# A minibinder against a TusA family sulfurtransferase

A tryptophan, the only one in the target, lay in a site where hydrophobic side chains mingled with arginines and an aspartate. That target was a TusA family sulfurtransferase from Actinomycetes, and its partner was a 94-residue minibinder. Every structure and binding effect described here was predicted by computation, not measured.

Target sequence: MSGPAQVLDCRGQRCPLPVIALARRLPGLPVGSVLRVLADDPAAAVDIPAWCRMRGQEFVAAVPDGPGYDVRRTH

Starting binder: SENSEEYKEIRVYLEEDGLEILISAGGEEKVYYIPYEEFDEDTIEVVIDLVKEFVKGYEEIEEEDKKTPNEVRLSSPESLKNFLKEFLEELENQ

Here is the predicted structure of the unmutated complex.
């Protein structure tokens, strides 16, 4: 039902690799699913939301106190 | 200075195991690193999207692109896209 359908662990990877992994994985999930991306490069905090805007996907939230970002496939 | 807030600069460094891409716009800098083994069409697509969004609203530099053995200076996201596509073709032909 709700919550992240999968966790994509990109910790230790420099940008843009977490965004590339996100772009590759999200189309494989059902529409409406949430993918949690773990990324510790500080640039991910800007890049993941930016990618979502460019591609029309939903940036749900940065996970509090963690290196996680929740993205929902909308189409 | 006002000039740093009104334009953008893109530099690509060819490192031993990957590309390092530095993008400067509006006094901010962004650095990307792409191992050659991860370099493909998906990588180019994502990088160009992110770079376009980062430099959105800044004027392009009217300076010439410049190329030395280990450093490429590019004036636009379009020049970067062209460079990355040519580079991918070089990697695929090895």
């Amino acid at each position: 039902m709700s919550g992240p359908a999968q966790v994509l662990d990109c910790r230790g990877q420099r940008c843009p690799l977490p965004v590339i992994a996100l772009a590759r994985r999200l189309p494989g999930l059902p529409v409406g699913s949430v993918l949690r991306v773990l990324a510790d490069d500080p640039a991910a905090a800007v890049d993941i939301p930016a990618w979502c805007r460019m591609r029309g996907q939903e940036f749900v939230a940065a996970v509090p106190d963690g290196p996680g970002y929740d993205v929902r496939r909308t189409h | 200075s006002e000039n740093s807030e009104e334009y953008k600069e893109i530099r690509v460094y060819l490192e031993e195991d990957g590309l390092e891409i530095l993008i400067s716009a509006g006094g901010e800098e962004k650095v990307y690193y792409i191992p050659y083994e991860e370099f493909d069409e998906d990588t180019i697509e994502v990088v160009i999207d992110l770079v376009k969004e980062f430099v959105k609203g800044y004027e392009e530099i009217e300076e010439e692109d410049k190329k030395t053995p280990n450093e490429v200076r590019l004036s636009s996201p379009e020049s970067l896209k062209n460079f990355l596509k040519e580079f991918l073709e070089e990697l695929e032909n090895q």

In the starting model, the binder's third strand ran along target residues R14 to L17, and an acidic loop faced target R24. Its first helix crossed target V19, I20, W51 and M54. We will compare each design with the template, meaning the best design so far.

## L50A

L50A came out far behind in the prediction. From the binder's helix, leucine had rested against target V19, D47 and W51, whereas alanine made no lasting contact. A methyl group was probably too small to fill that space.

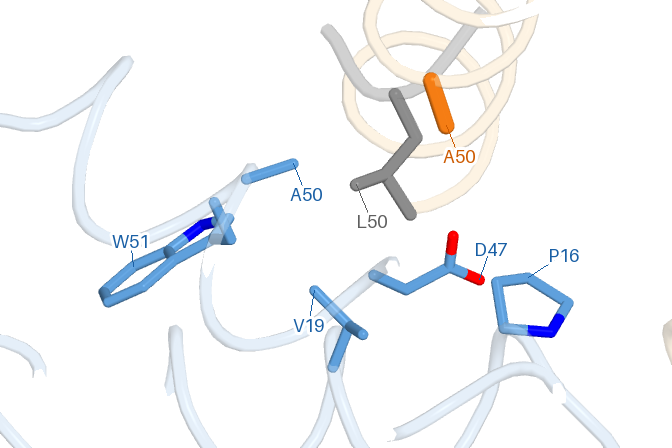
L50A near target V19, D47 and W51, with the old side chain gray, the new one orange and target residues blue. The close-ups each come from a single predicted structure, whose polar contacts are dashed; the text counts only contacts that most of the models share.

## V47W

V47W was predicted to destabilize the complex. Both side chains reached target P16 from the helix, but binder E45 stopped packing against target R55. The bulky indole may have nudged the helix out of position.

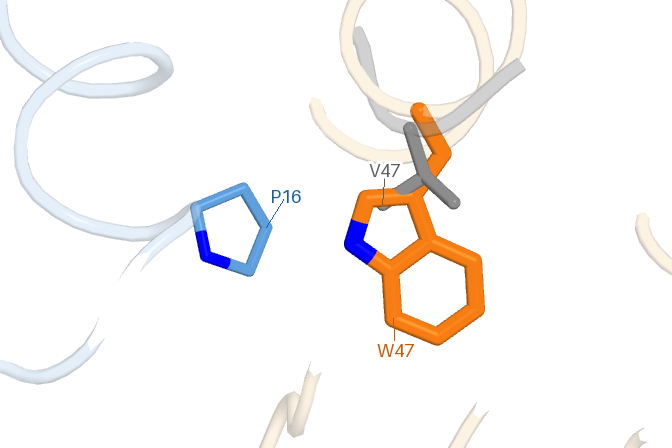
V47W beside target P16.

## L22A, K30Q, T68I and S76N

Together, L22A, K30Q, T68I and S76N came out behind in the prediction. Only strand position 30 steadily touched the target, and its salt bridge to D47 became a hydrogen bond. Losing the charge was a plausible cause, though the other mutations could have contributed.

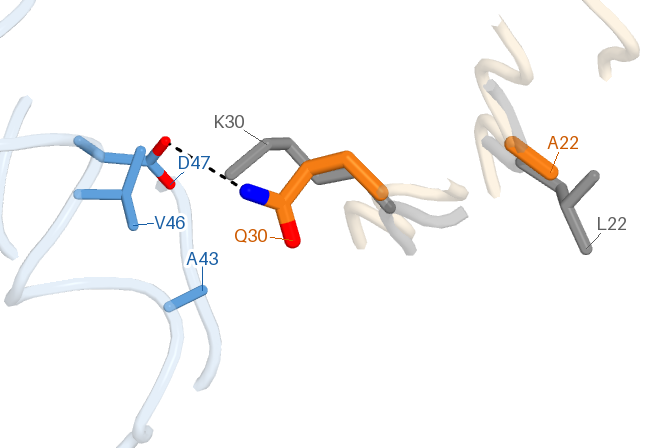
K30Q and L22A, with target A43, V46 and D47.

## D49G

D49G left the prediction about where it was. Glycine gave up this helix position's salt bridge to target R55 and only grazed target M54, so those contacts seemed dispensable.

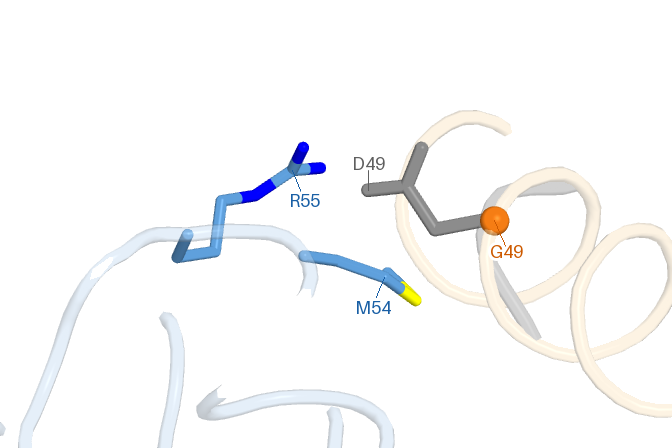
D49G near target M54 and R55.

## K30N

The prediction put K30N behind the template. Like glutamine, asparagine offered target D47 a hydrogen bond in place of a salt bridge. This time the mutation stood alone, suggesting that a neutral amide was a poor substitute for lysine.

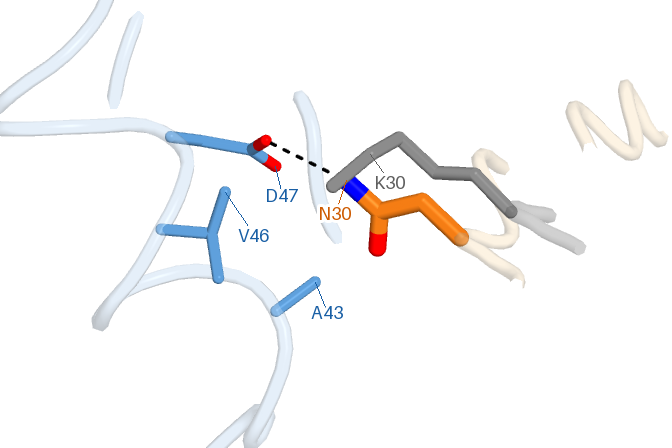
K30N with target A43, V46 and D47.

## K30A, Y32I, D49N and L50F

Combining K30A, Y32I, D49N and L50F was predicted to destabilize the complex greatly. No reliable binding arrangement emerged. The original residues had supplied salt bridges to target D47 and R55, a hydrogen bond to D47, and packing around P16 and W51, so no single mutation could be blamed.

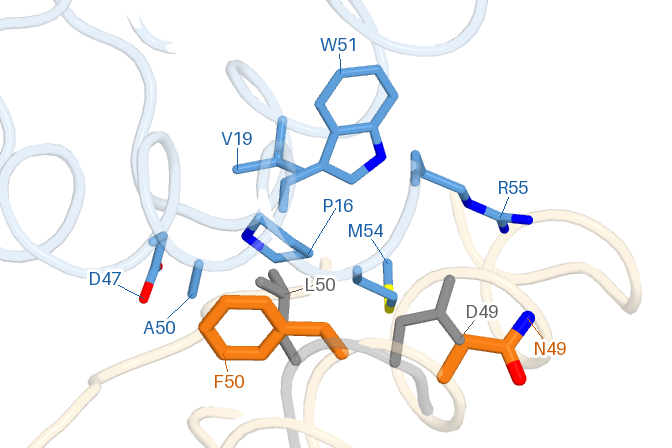
L50F and D49N near target V19, W51, M54 and R55.

## P35Y, D49Y, L50H and E53Q

The design with P35Y, D49Y, L50H and E53Q fell far behind in the prediction. The replaced residues had touched target L17, W51 and M54 and paired with R53 and R55. The new binder's placement was too uncertain to read contacts from, though losing L50 was again a suspect.

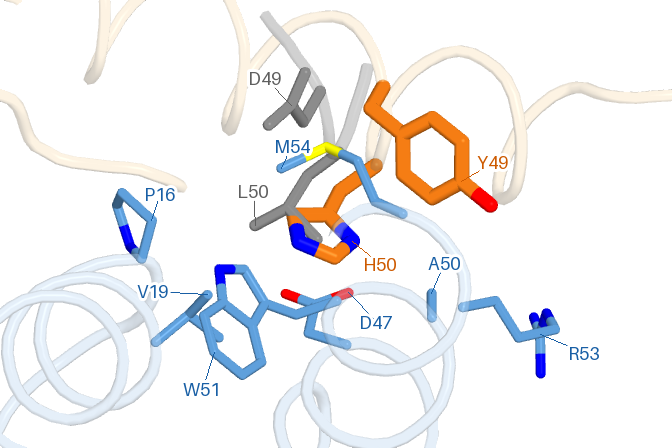
L50H and D49Y near target V19, W51, R53 and M54.

## D40S

D40S came out roughly level in the prediction. In the binder's loop, a salt bridge to target R24 became a hydrogen bond. Binder E38 and D42 also paired with that arginine, perhaps making this charge redundant.

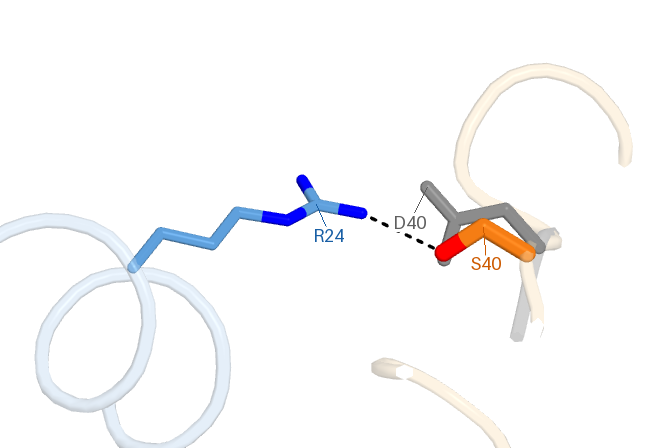
D40S beside target R24.

## Y33P

Y33P was predicted to stabilize the complex, and this design became the template. Proline still lay against target R14 but lost the strand's backbone hydrogen bond to target C15. Binder K52 gained contact with target M54, while binder E45 and V47 lost their packing against R55 and P16, respectively. Proline may have favored a useful backbone shape, but the contacts alone did not explain the gain.

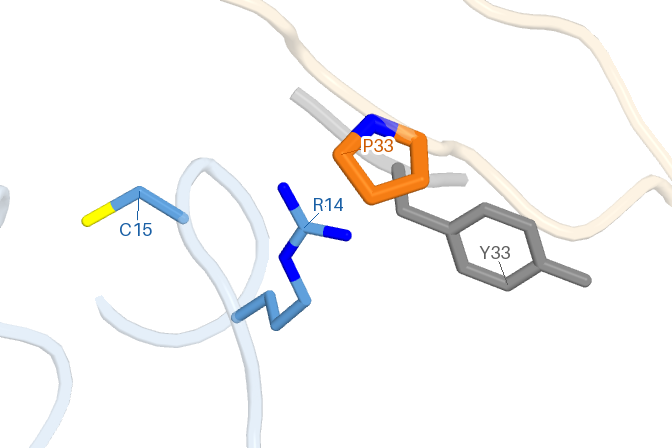
Y33P beside target R14 and C15.

## K30Y

With K30Y, predicted stability hardly changed, and the template kept lysine. Tyrosine lost the salt bridge and merely brushed target V46 and D47, but binder F54 settled against target V46, D47 and A50. That extra packing, which the amides had not brought, may have offset the missing charge.

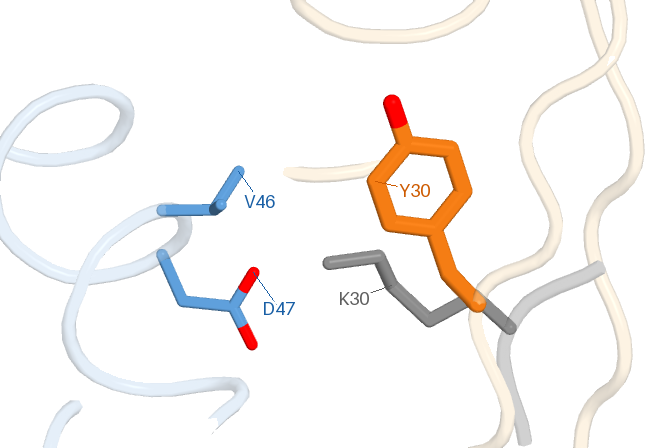
K30Y near target V46 and D47.

## E45V

E45V made little difference to the prediction and was not retained. In this template, the helix glutamate only skimmed target R55, as did valine, so there was apparently little to lose.

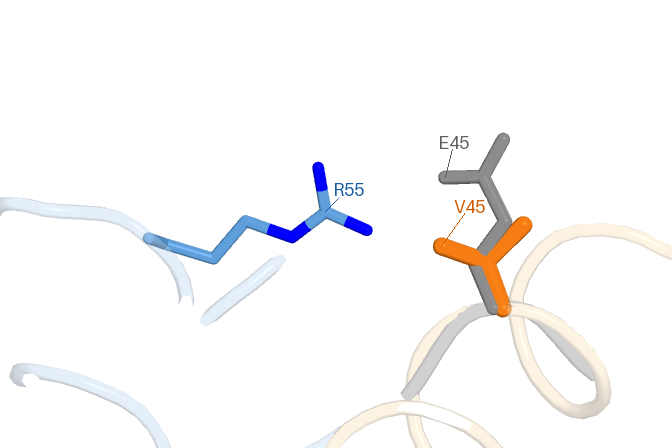
E45V near target R55.

## E38R

E38R came out behind in the prediction. The loop residue still leaned on target L17, but its salt bridge to target R24 disappeared. Placing one positive charge near another probably added to the cost.

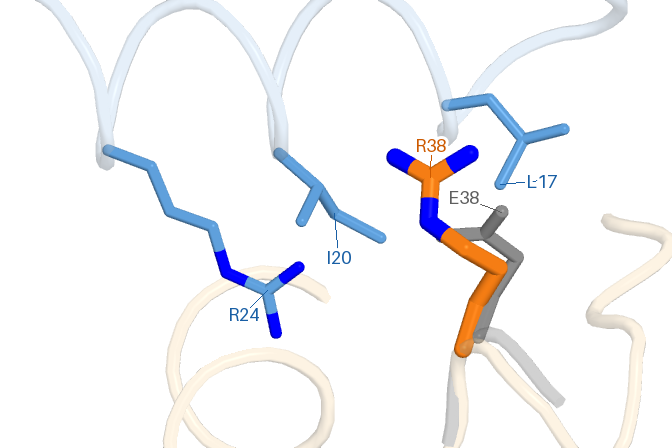
E38R with target L17, I20 and R24.

## T43A

The prediction placed T43A ahead, and it joined Y33P in the template. Alanine, like threonine, sat against target I20. Binder V47 regained contact with target P16, while binder D42 lost its salt bridge to target R24. Being smaller and more at home in a helix, alanine may have allowed a better fit.

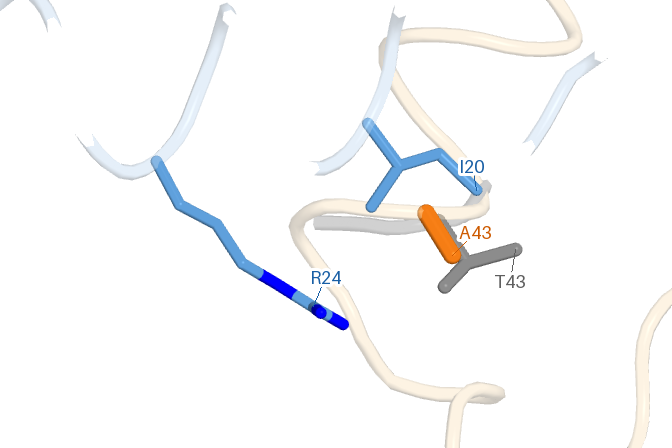
T43A near target I20 and R24.

## L50K

L50K was predicted to destabilize the complex severely. Where leucine had nestled against target V19, D47 and W51, lysine yielded no trustworthy docking. Even with D47 nearby, burying a charge among hydrophobic groups was probably too costly.

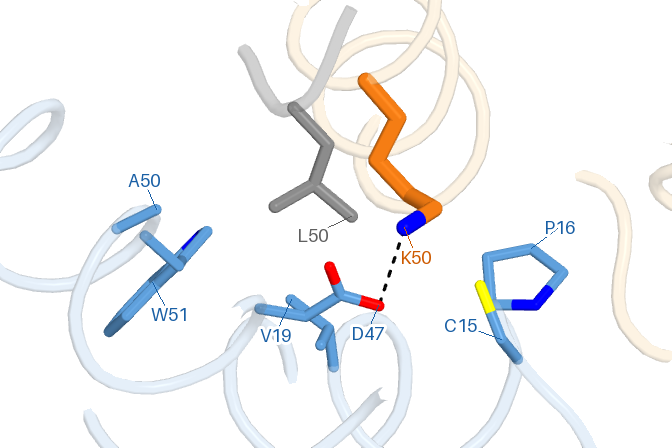
L50K near target V19, D47 and W51.

## K8S, E16K, L22I and E53D

As a group, K8S, E16K, L22I and E53D came out ahead in the prediction, and all entered the template. The first three positions made no persistent target contact. At helix position 53, the shorter aspartate kept the salt bridge to target R53 and the packing against target A50 and M54. These contacts revealed neither the reason for the gain nor the mutation responsible.

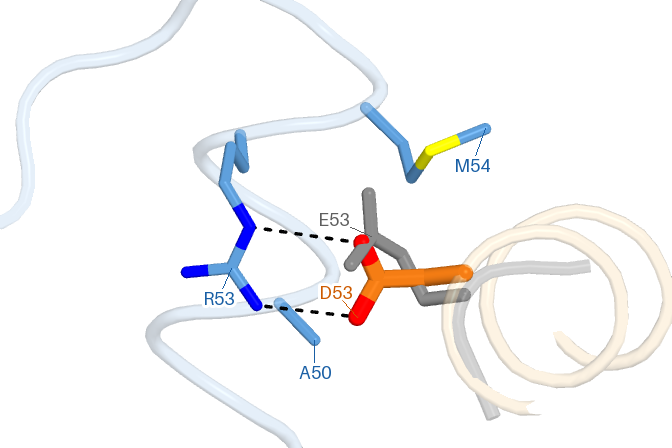
E53D with target A50, R53 and M54.

## P33R, V51A, D53E and S75A

P33R, V51A, D53E and S75A together came out about even in the prediction, leaving the template unchanged. Arginine traded proline's packing against target R14 for glancing contact with C15 and P16. Position 53 kept its partners, and positions 51 and 75 still had no regular ones. Opposing effects could have cancelled.

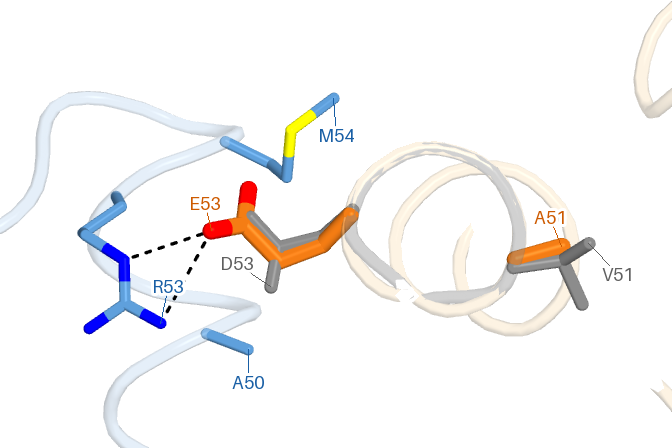
D53E and V51A with target A50, R53 and M54.

## P35N

P35N was predicted to be roughly neutral and was not carried forward. The strand lost proline's contact with target L17, which suggested that this contact contributed little.

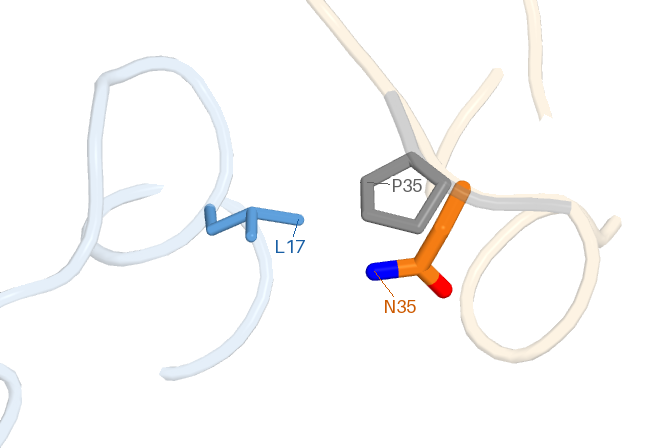
P35N near target L17.

## K30L, D40A, D49T and L50Y

K30L, D40A, D49T and L50Y landed far behind in the prediction. They removed charged partners of target D47, R24 and R55 and replaced the leucine beside W51, and the binder could not be placed with confidence. Tyrosine may have been too large or polar, but its effect was not isolated.

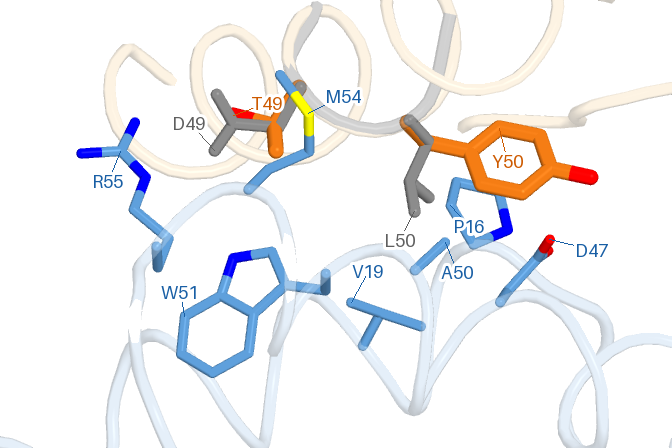
L50Y and D49T, laid onto the template's pose, near target V19, W51, M54 and R55.

## The resulting design

The best design carried K8S, E16K, L22I, Y33P, T43A and E53D. It came out far ahead of the start in the prediction, with a confidently modelled interface.

Final binder: SENSEEYSEIRVYLEKDGLEIIISAGGEEKVYPIPYEEFDEDAIEVVIDLVKDFVKGYEEIEEEDKKTPNEVRLSSPESLKNFLKEFLEELENQ

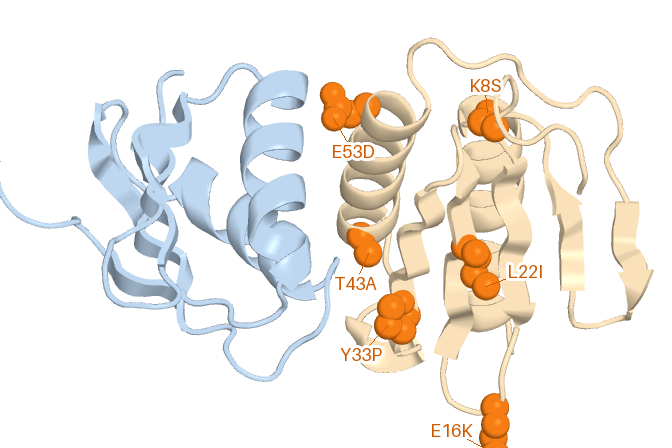
The whole final complex, with the target pale blue, the binder pale orange and side chains that differ from the start as orange spheres.

## What this target wanted

Above all, the predictions favored leucine at binder position 50, against target V19, D47 and W51. Every design that replaced it fell far behind, including the single changes to alanine and lysine. Binder Y32, I34 and V46 extended the hydrophobic contact, though none was tested alone. Nearby, the predictions preferred proline to tyrosine at 33, alanine to threonine at 43, and valine to tryptophan at 47.

Around that core, they favored complementary charges: binder K30 opposite target D47, and binder E38 opposite target R24. Either acid at binder position 53 reached target R53, while positions 35, 40, 45 and 49 tolerated the single mutations tried. The changes to avoid, by these predictions, were a neutral amide at 30, a positive charge at 38, great bulk at 47, and a tiny or charged side chain at 50.